The target is the energy transducer TonB from Erythrobacter sp. EC-HK427, shown as a stretch of sequence that may be a single domain of the protein.

Target sequence: MASPLDTQSLATRIIGSYPSQAMRAGQEGTVGVQVTISTTGSVTRCVVTSSSGYPILDAAACDVMERHAVFAPARNRAGDPVEGLFSTSVTYALD

The binder is a nanobody, and this was its starting sequence: EVQLVESGGGLVQPGGSLRLSCAASGVTFSTYYVGWFRQAPGKGREFVATHRRGRYGDRTNYADSVKGRFTISRDNAGNSVYLQMNSLRAEDTAVYYCLFTELTGGRATLTNPYWGQGTQVTVSS

The two are predicted to dock like this:
């Protein structure tokens, strides 16, 4: 199973991903996403599995995961890295 | 452990009303973000209504397709959330899910929301 690395750095990037237009418009929500993780631990695909109701927030969540998330790759029984999936959510809330 | 149980779904005629309930157990009340999402066959799960307690008051939000017809509410203890659905239409047919997630600070965070099992709403003659 793929597992996230450097979660403190990712947390900082997620804070910066809140789009300014969405903040000015008062838009909030939770975006459910599923990412595909390569054999080297990078994100190669992000899919929105649960929409926040705001396309700009949905896009921001996938973009930050694609650009900045790093994982320990999944491994088979022999210990070889294989492609994996990871599901998480990003919540955008003003306050 | 946190568990969410939805109830109140069923079959109703167009123009009718239903009230959905979501009871939570195993939570400690704090700044939970709560809401209702729905999933029609062959479609993705989509936002319907959300409610959160904020530092300066409660905030609610509704999908455009349900504004004026649906009302989200929450009991004062924060253990249950409700969705009053009026003037129901065929396009409201879906499985409805409640969601709870804890807000842990910051304007954007990774979260691990709790989802209920879903309750079916069918609007048909």
């Amino acid at each position: 199973m793929a597992s996230p690395l450097d979660t403190q750095s990712l947390a900082t990037r997620i804070i910066g991903s809140y789009p300014s237009q969405a903040m000015r418009a008062g838009q909030e929500g939770t975006v459910g996403v599923q990412v595909t993780i390569s054999t080297t631990g990078s994100v190669t695909r992000c899919v929105v599995t649960s929409s926040s109701g705001y396309p700009i927030l949905d896009a921001a969540a996938c973009d930050v995961m694609e650009r900045h998330a790093v994982f320990a790759p999944a491994r088979n029984r022999a210990g070889d890295p294989v492609e994996g999936l990871f599901s998480t959510s990003v919540t955008y809330a003003l306050d | 452990e946190v568990q969410l149980v939805e109830s109140g779904g069923g079959l109703v005629q167009p123009g009718g009303s239903l009230r959905l309930s979501c009871a939570a157990s195993g939570v400690t009340f704090s700044t939970y973000y709560v809401g209702w999402f729905r999933q029609a066959p062959g479609k993705g799960r989509e936002f319907v209504a959300t409610h959160r307690r904020g530092r300066y008051g409660d905030r609610t939000n509704y999908a455009d397709s349900v504004k004026g017809r649906f009302t989200i509410s929450r009991d004062n203890a924060g253990n249950s959330v409700y969705l009053q659905m009026n003037s129901l239409r065929a396009e409201d047919t879906a499985v409805y899910y409640c969601l709870f997630t804890e807000l842990t600070g910051g304007r954007a965070t990774l979260t691990n929301p709790y989802w209920g099992q879903g309750t079916q709403v069918t609007v048909s003659s």

Every structure and every binding outcome described here was computed by a structure prediction model; none was measured in a laboratory.

The first candidate carried T31S/G54S/L103R, with one edit in each of the three CDRs, and was predicted to bind much worse than the template, here the starting design. In the template, Leu103 of CDR3 packed against the target's Thr91 and Ala93, Gly54 of CDR2 only grazed the target's Asp95, and Thr31 of CDR1 had no lasting contact. The model could not place the edited binder with confidence, so no new contacts can be read. One likely factor is that L103R put a large charged side chain where an oily one had rested beside Ala93, but the three edits cannot be separated. The template stayed as it was.

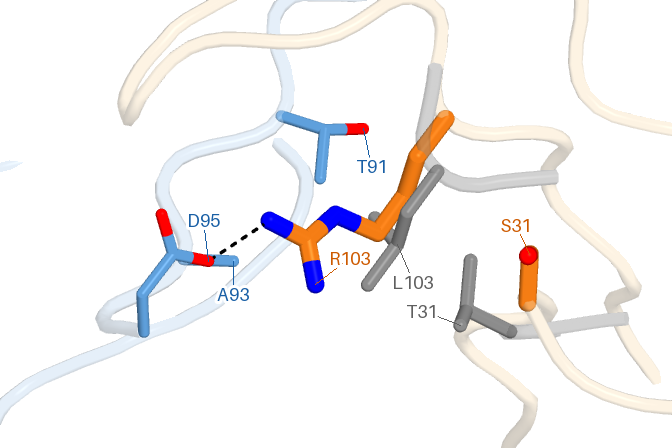
Close-up of L103R and T31S, with the old side chains in gray, the new ones in orange, and the target's Thr91, Ala93 and Asp95 in blue. Only one of the repeated predictions is pictured each time, with dashes for its possible hydrogen bonds; some don't hold up in repeat predictions, and the text doesn't count them.

The next candidate kept two of those edits, T31S/L103R, and left Gly54 alone. It was predicted to weaken binding, though less severely than the triple edit. This time the model did give a readable pose. Arg103 had lost the packing that Leu103 made against the target's Thr91 and Ala93, while residue 31 lacked a steady partner both before and after. The lost contact fits the idea that a charged side chain is poorly suited to this patch, where no acidic partner was found for it. T31S came along with it, so the blame is not proven. The template was kept.

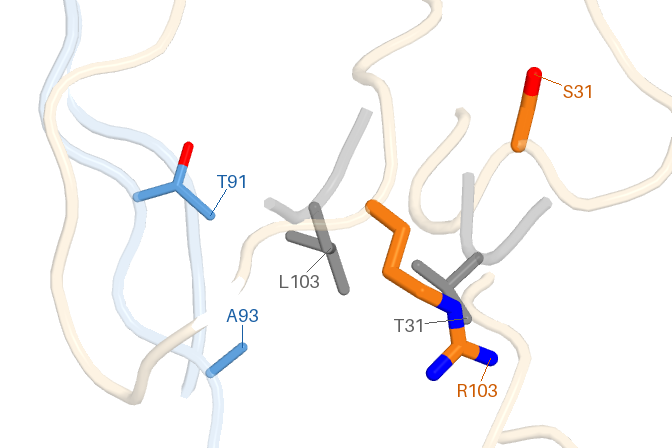
Close-up of L103R and T31S beside the target's Thr91 and Ala93.

Y56E, a single edit in CDR2, was predicted to leave binding essentially unchanged. Tyr56 had only skimmed the target's Asp95, and Glu56 made no steady contact at all. Glutamate and aspartate are both negatively charged, so no attraction would be expected between them, but the contact given up was slight to begin with. The edit was not carried forward.

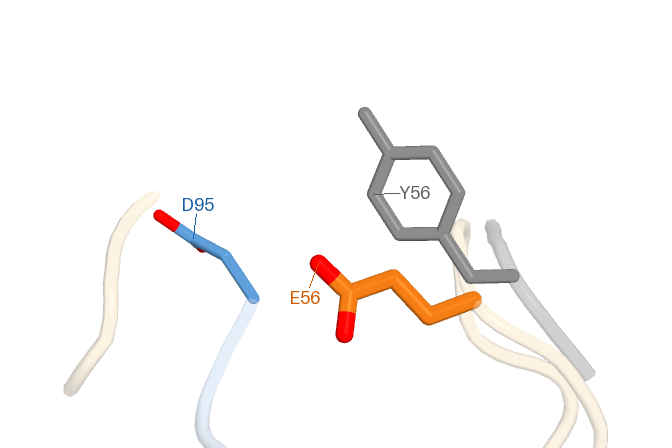
Close-up of Y56E near the target's Asp95.

One position earlier in the same loop, R55N was also predicted to make no real difference. Arg55 used its backbone to hydrogen-bond with the target's Asp95, and Asn55 kept that bond while its shorter side chain settled against the same aspartate. The likely reason for the even result is that the main contact came from the backbone, which the edit left in place. Arginine's positive charge sat near an acid here, yet no salt bridge had formed for the edit to break. The template did not change.

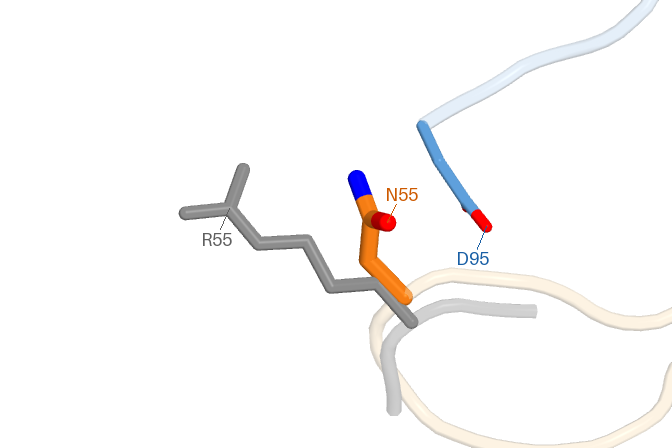
Close-up of R55N beside the target's Asp95.

R52H/A108R/T109P changed one residue in CDR2 and two in CDR3, and the candidate was predicted to bind far worse. All three positions had been busy. Arg52 formed salt bridges with the target's Glu28 and Asp95, and its side chain also hydrogen-bonded to the backbone of Leu94. Ala108 nestled against Ile14 and Tyr92, and Thr109 shared a backbone-to-backbone hydrogen bond with Thr91. No trustworthy pose came back for the edited binder. A long, charged arginine in place of small Ala108, against oily Ile14, may be part of the problem, but any of the three edits could have done the damage. The template was retained.

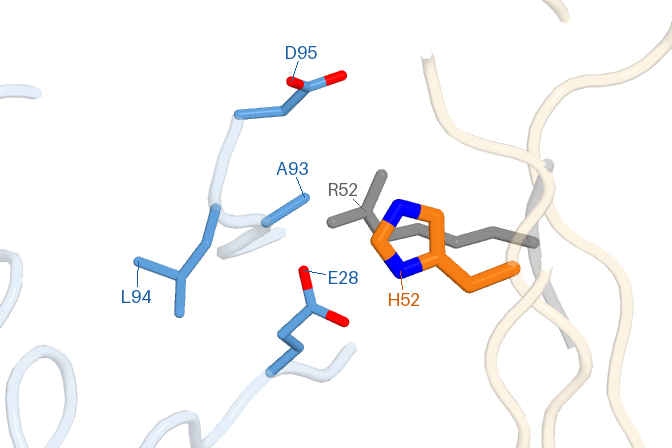
Close-up of R52H, laid onto the template's pose, with the target's Glu28, Ala93, Leu94 and Asp95.

L110I swapped one oily CDR3 side chain for another, and predicted binding held level. Leu110 had packed against the target's Ile14 and Thr88; Ile110 kept Ile14 but let go of Thr88. Away from the edit, Arg52 lost its salt bridge with Asp95. Leucine and isoleucine are equal in size and similarly water-shy, which probably explains why the swap was tolerated at Ile14. Why the weakened contacts elsewhere did not cost more is not clear. The edit was left out of the template.

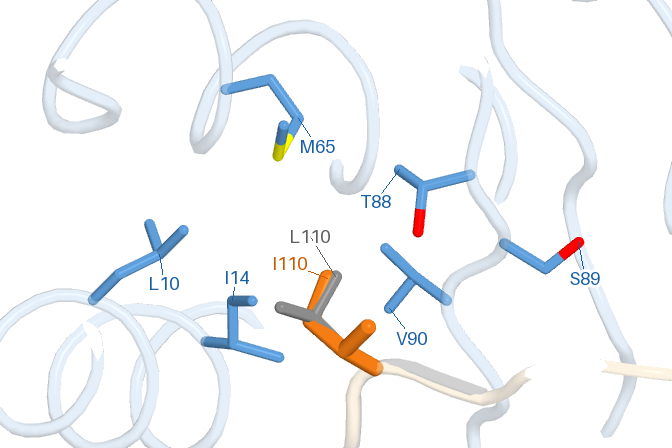
Close-up of L110I among the target's Leu10, Ile14, Met65, Thr88, Ser89 and Val90.

With L103N/R107Y/A108V, all in CDR3, binding was predicted to be much weaker. Before the edits, Leu103 covered the target's Thr91 and Ala93, Arg107 lay against Tyr18 and paired backbone to backbone with Ala93, and Ala108 sat on Ile14 and Tyr92. Afterwards the model offered no dependable placement. Asn103 is polar where leucine had been oily, which may have cost packing. Still, three neighboring contacts were altered together, and the result cannot be assigned to one of them. The template remained in place.

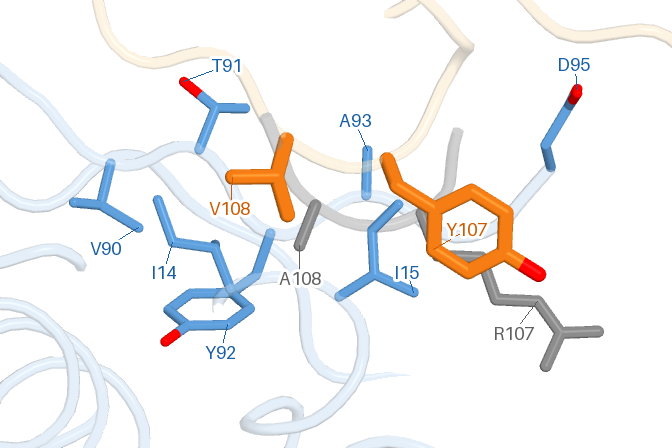
Close-up of A108V and R107Y near the target's Ile14, Ile15, Val90, Thr91, Tyr92, Ala93 and Asp95.

G106Q, a lone edit in CDR3, was predicted to strengthen binding. Gly106 had no steady contact with the target, whereas Gln106 packed against Ile15. Its neighbor Arg107 also moved into use, resting on Ile15 and hydrogen-bonding through its side chain to that residue's backbone. The simplest inference is that glycine has no side chain with which to cover Ile15, and glutamine supplies one. Because nothing else was changed, the predicted gain belongs to this edit. G106Q became part of the template.

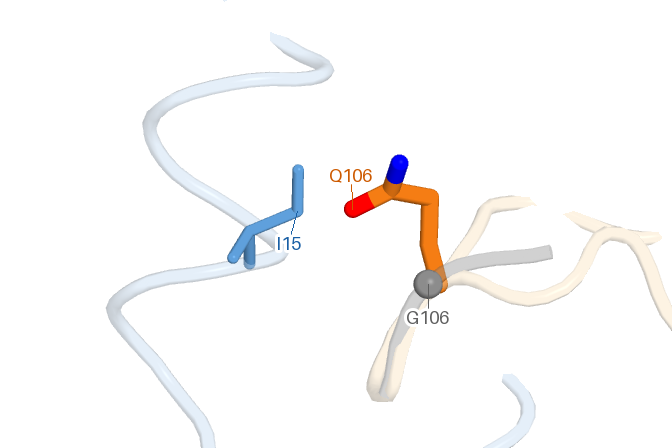
Close-up of G106Q beside the target's Ile15.

Built on that new template, Y33L/A108N/L110N was predicted to bind far worse. Tyr33 of CDR1 had packed on the target's Gly29, Ala108 on Ile14 and Tyr92, and Leu110 on Ile14 and Thr88. The model lost confidence in the pose, so the fate of these contacts is unknown. Two of the edits brought polar asparagine up to Ile14, an oily residue that offers such a side chain little, and this is a reasonable suspect. The design does not show which edit mattered most. The template was unchanged.

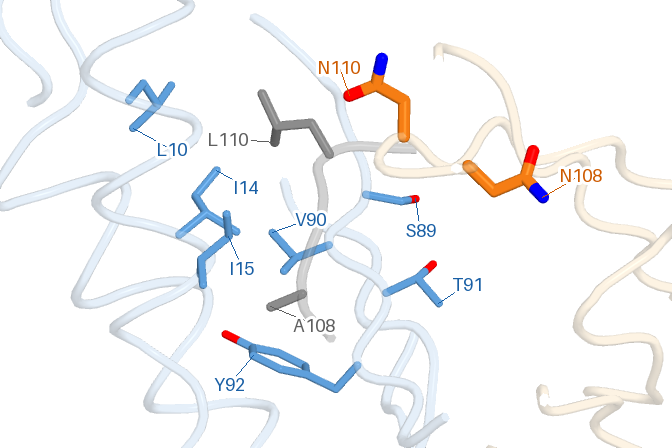
Close-up of A108N and L110N, laid onto the template's pose, among the target's Leu10, Ile14, Ile15, Ser89, Val90, Thr91 and Tyr92.

Y33H/R59I joined a CDR1 edit to one in CDR2, and the pair was predicted to weaken binding greatly. His33 still packed against the target's Gly29, as Tyr33 had. Arg59 had formed a salt bridge with Glu28, and Ile59 found no steady contact. Other losses lay further off: Arg45, a framework residue, gave up its backbone pairing with Ser51, and Arg107 let go of Ile15 entirely. Since isoleucine carries no charge to answer Glu28, R59I probably contributed, though Y33H was present too. Neither edit was kept.

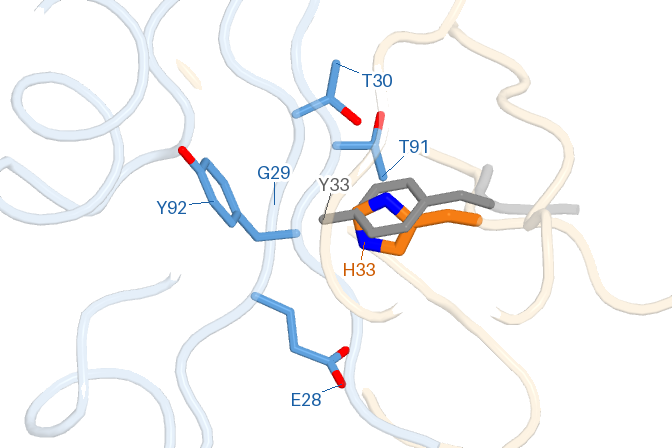
Close-up of Y33H near the target's Glu28, Gly29, Thr30, Thr91 and Tyr92.

Y33I/G54S/T109A placed one edit in each CDR, and the candidate was predicted to bind better. The contacts do not explain why. Ile33 left Gly29 and merely brushed the target's Thr91 and Ala93, Ser54 touched Asp95 as lightly as Gly54 had, and Ala109 kept the backbone-to-backbone hydrogen bond that Thr109 made with Thr91. Arg107 even lost its hydrogen bond to the backbone of Ile15. What can be said is that the bond at position 109 did not need threonine's side chain. The gain belongs to the three edits as a group, and all of them entered the template.

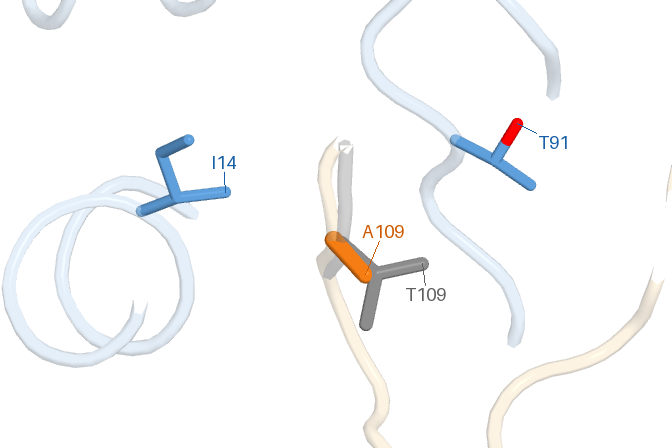
Close-up of T109A beside the target's Ile14 and Thr91.

P113Y, at the far end of CDR3, was predicted to bind much worse. Pro113 had packed against the target's Ser89, and Tyr113 covered both Ser89 and Gly32. There were other gains: Thr101 packed against and hydrogen-bonded to Thr30, and the backbone of Thr111 hydrogen-bonded to Ser89. Against these, Arg45 lost its packing on Ser50, and both Arg45 and Phe47 lost their backbone pairing with Ser51. The larger tyrosine may have pushed the framework away from this strand, which would make the new contacts a poor trade. The template kept its proline.

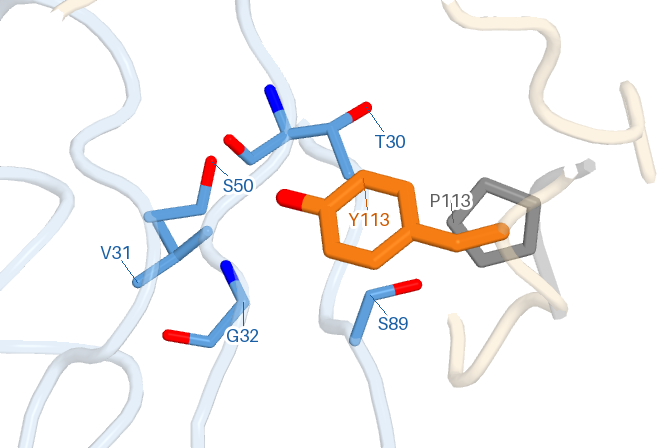
Close-up of P113Y near the target's Thr30, Val31, Gly32, Ser50 and Ser89.

L99I/T101V, two edits in CDR3, was predicted to strengthen binding. Residue 99 had no steady contact in either form. Thr101 had lightly touched the target's Thr30 and Thr91, while Val101 packed firmly on Thr91. In the framework, Phe37 came to rest on Ser50 and Arg45 gained a hydrogen bond to it. Valine is about threonine's size but less polar, which may favor closer packing at Thr91. How much L99I added cannot be told. Both edits went into the template.

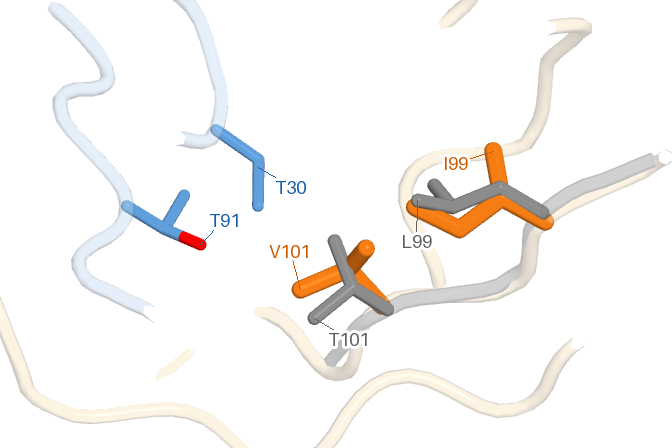
Close-up of T101V and L99I beside the target's Thr30 and Thr91.

R107T was predicted to bind about as well as the template. Thr107 did what Arg107 had been doing: it packed against the target's Tyr18 and held the backbone-to-backbone hydrogen bond with Ala93. Arginine's charge had no acidic partner at this site, so losing it probably cost little. The template kept Arg107.

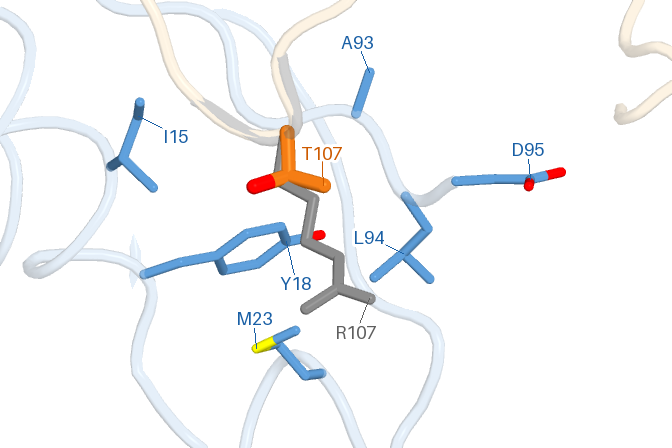
Close-up of R107T among the target's Ile15, Tyr18, Met23, Ala93, Leu94 and Asp95.

R107Q/L110Y changed that position again, along with a neighbor, and was predicted to weaken binding severely. Arg107 had lain on the target's Tyr18 and paired with Ala93, and Leu110 had packed against Ile14. No reliable pose emerged for the pair of edits. Tyrosine is bulkier than leucine and carries a polar hydroxyl, so it may not fit beside Ile14, but R107Q cannot be cleared on this evidence. The template was not altered.

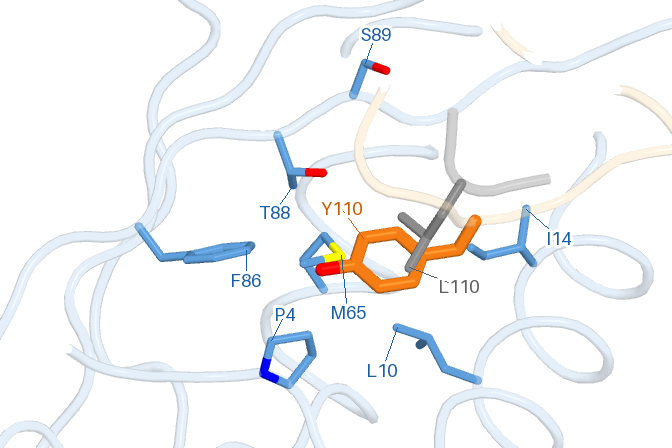
Close-up of L110Y among the target's Pro4, Leu10, Ile14, Met65, Phe86, Thr88 and Ser89.

S54N/V101I/L110Y returned tyrosine to position 110 with different companions, and it too was predicted to bind far worse. Ser54 had only grazed the target's Asp95, Val101 had packed on Thr91, and Leu110 on Ile14. Once more the pose could not be trusted. L110Y is the edit shared with the previous candidate, which deepens the suspicion that the ring is too large here without proving it. The template carried on unchanged.

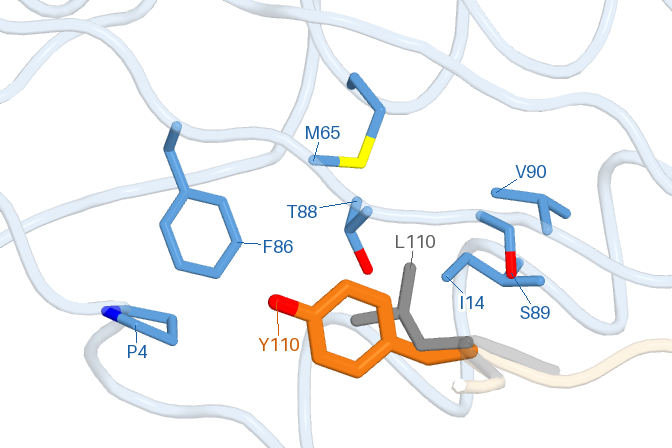
Close-up of L110Y among the target's Pro4, Ile14, Met65, Phe86, Thr88, Ser89 and Val90.

T104S/Q106G/A109T, all in CDR3, was predicted to bind worse. Gln106 had packed on the target's Ile15, and Gly106 merely grazed Ala93. Position 104 had no steady contact before or after, and Thr109 held the same backbone bond to Thr91 as Ala109. Losing the side chain that covered Ile15 is the likeliest cause, and it mirrors the gain seen when G106Q was made alone. The other two edits may still have played a part. The template stood.

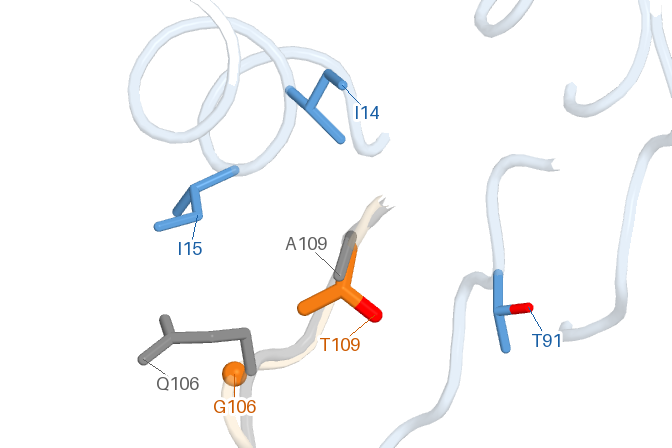
Close-up of A109T and Q106G beside the target's Ile14, Ile15 and Thr91.

The best design was therefore the template that took in L99I/T101V. It differs from the start by Y33I/G54S/L99I/T101V/G106Q/T109A and is predicted to bind much better than the starting design: EVQLVESGGGLVQPGGSLRLSCAASGVTFSTYIVGWFRQAPGKGREFVATHRRSRYGDRTNYADSVKGRFTISRDNAGNSVYLQMNSLRAEDTAVYYCIFVELTGQRAALTNPYWGQGTQVTVSS

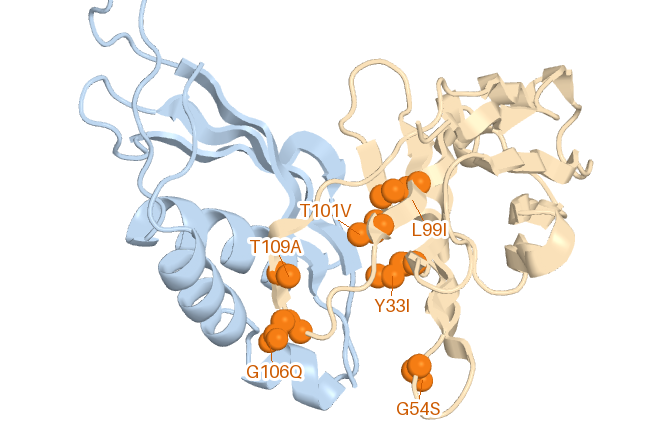
The whole final complex, with the target in pale blue, the binder in pale orange, and the side chains that differ from the start as orange spheres.

For this target, the predictions favor a binder that pairs along an exposed strand, covers a few oily residues, and answers two acids. In CDR3, the backbones of residues 107, 109 and 111 bond with the target's Ala93, Thr91 and Ser89. Side chains at 107 and 109 have some freedom: threonine did as well as arginine at 107, and 109 kept its bond as threonine or alanine. Proline at 109 appeared only in a failed group of edits, so it is a risk rather than a proven fault.

Around Ile14 and Ile15, the predictions favor a small, oily residue at 108, where every larger replacement tried fell in a group predicted to do much worse. Position 110 suits leucine or isoleucine; asparagine and tyrosine there came only with heavy predicted losses, always in company. Position 106 wants a side chain long enough to cover Ile15, as glutamine does, and this is the best-supported lesson because the edit was tested alone. Valine at 101 is favored for packing on Thr91, though it arrived with a second edit.

In CDR2, arginines at 52 and 59 match the charges of Glu28 and Asp95. Replacing either came with a large predicted loss, though never as a lone edit. Residues 54, 55 and 56 touch the target lightly, and single edits at 55 and 56 changed little.

In the framework, Arg45 and Phe47 are worth protecting for their contacts with Ser50, Ser51, Ser52 and Gly53. Proline at 113 is favored over tyrosine, which disturbed that region when tested alone. What the predictions most advise against is putting charge, polarity or bulk against the oily patch, or trading away the strand pairing for new contacts at its edge.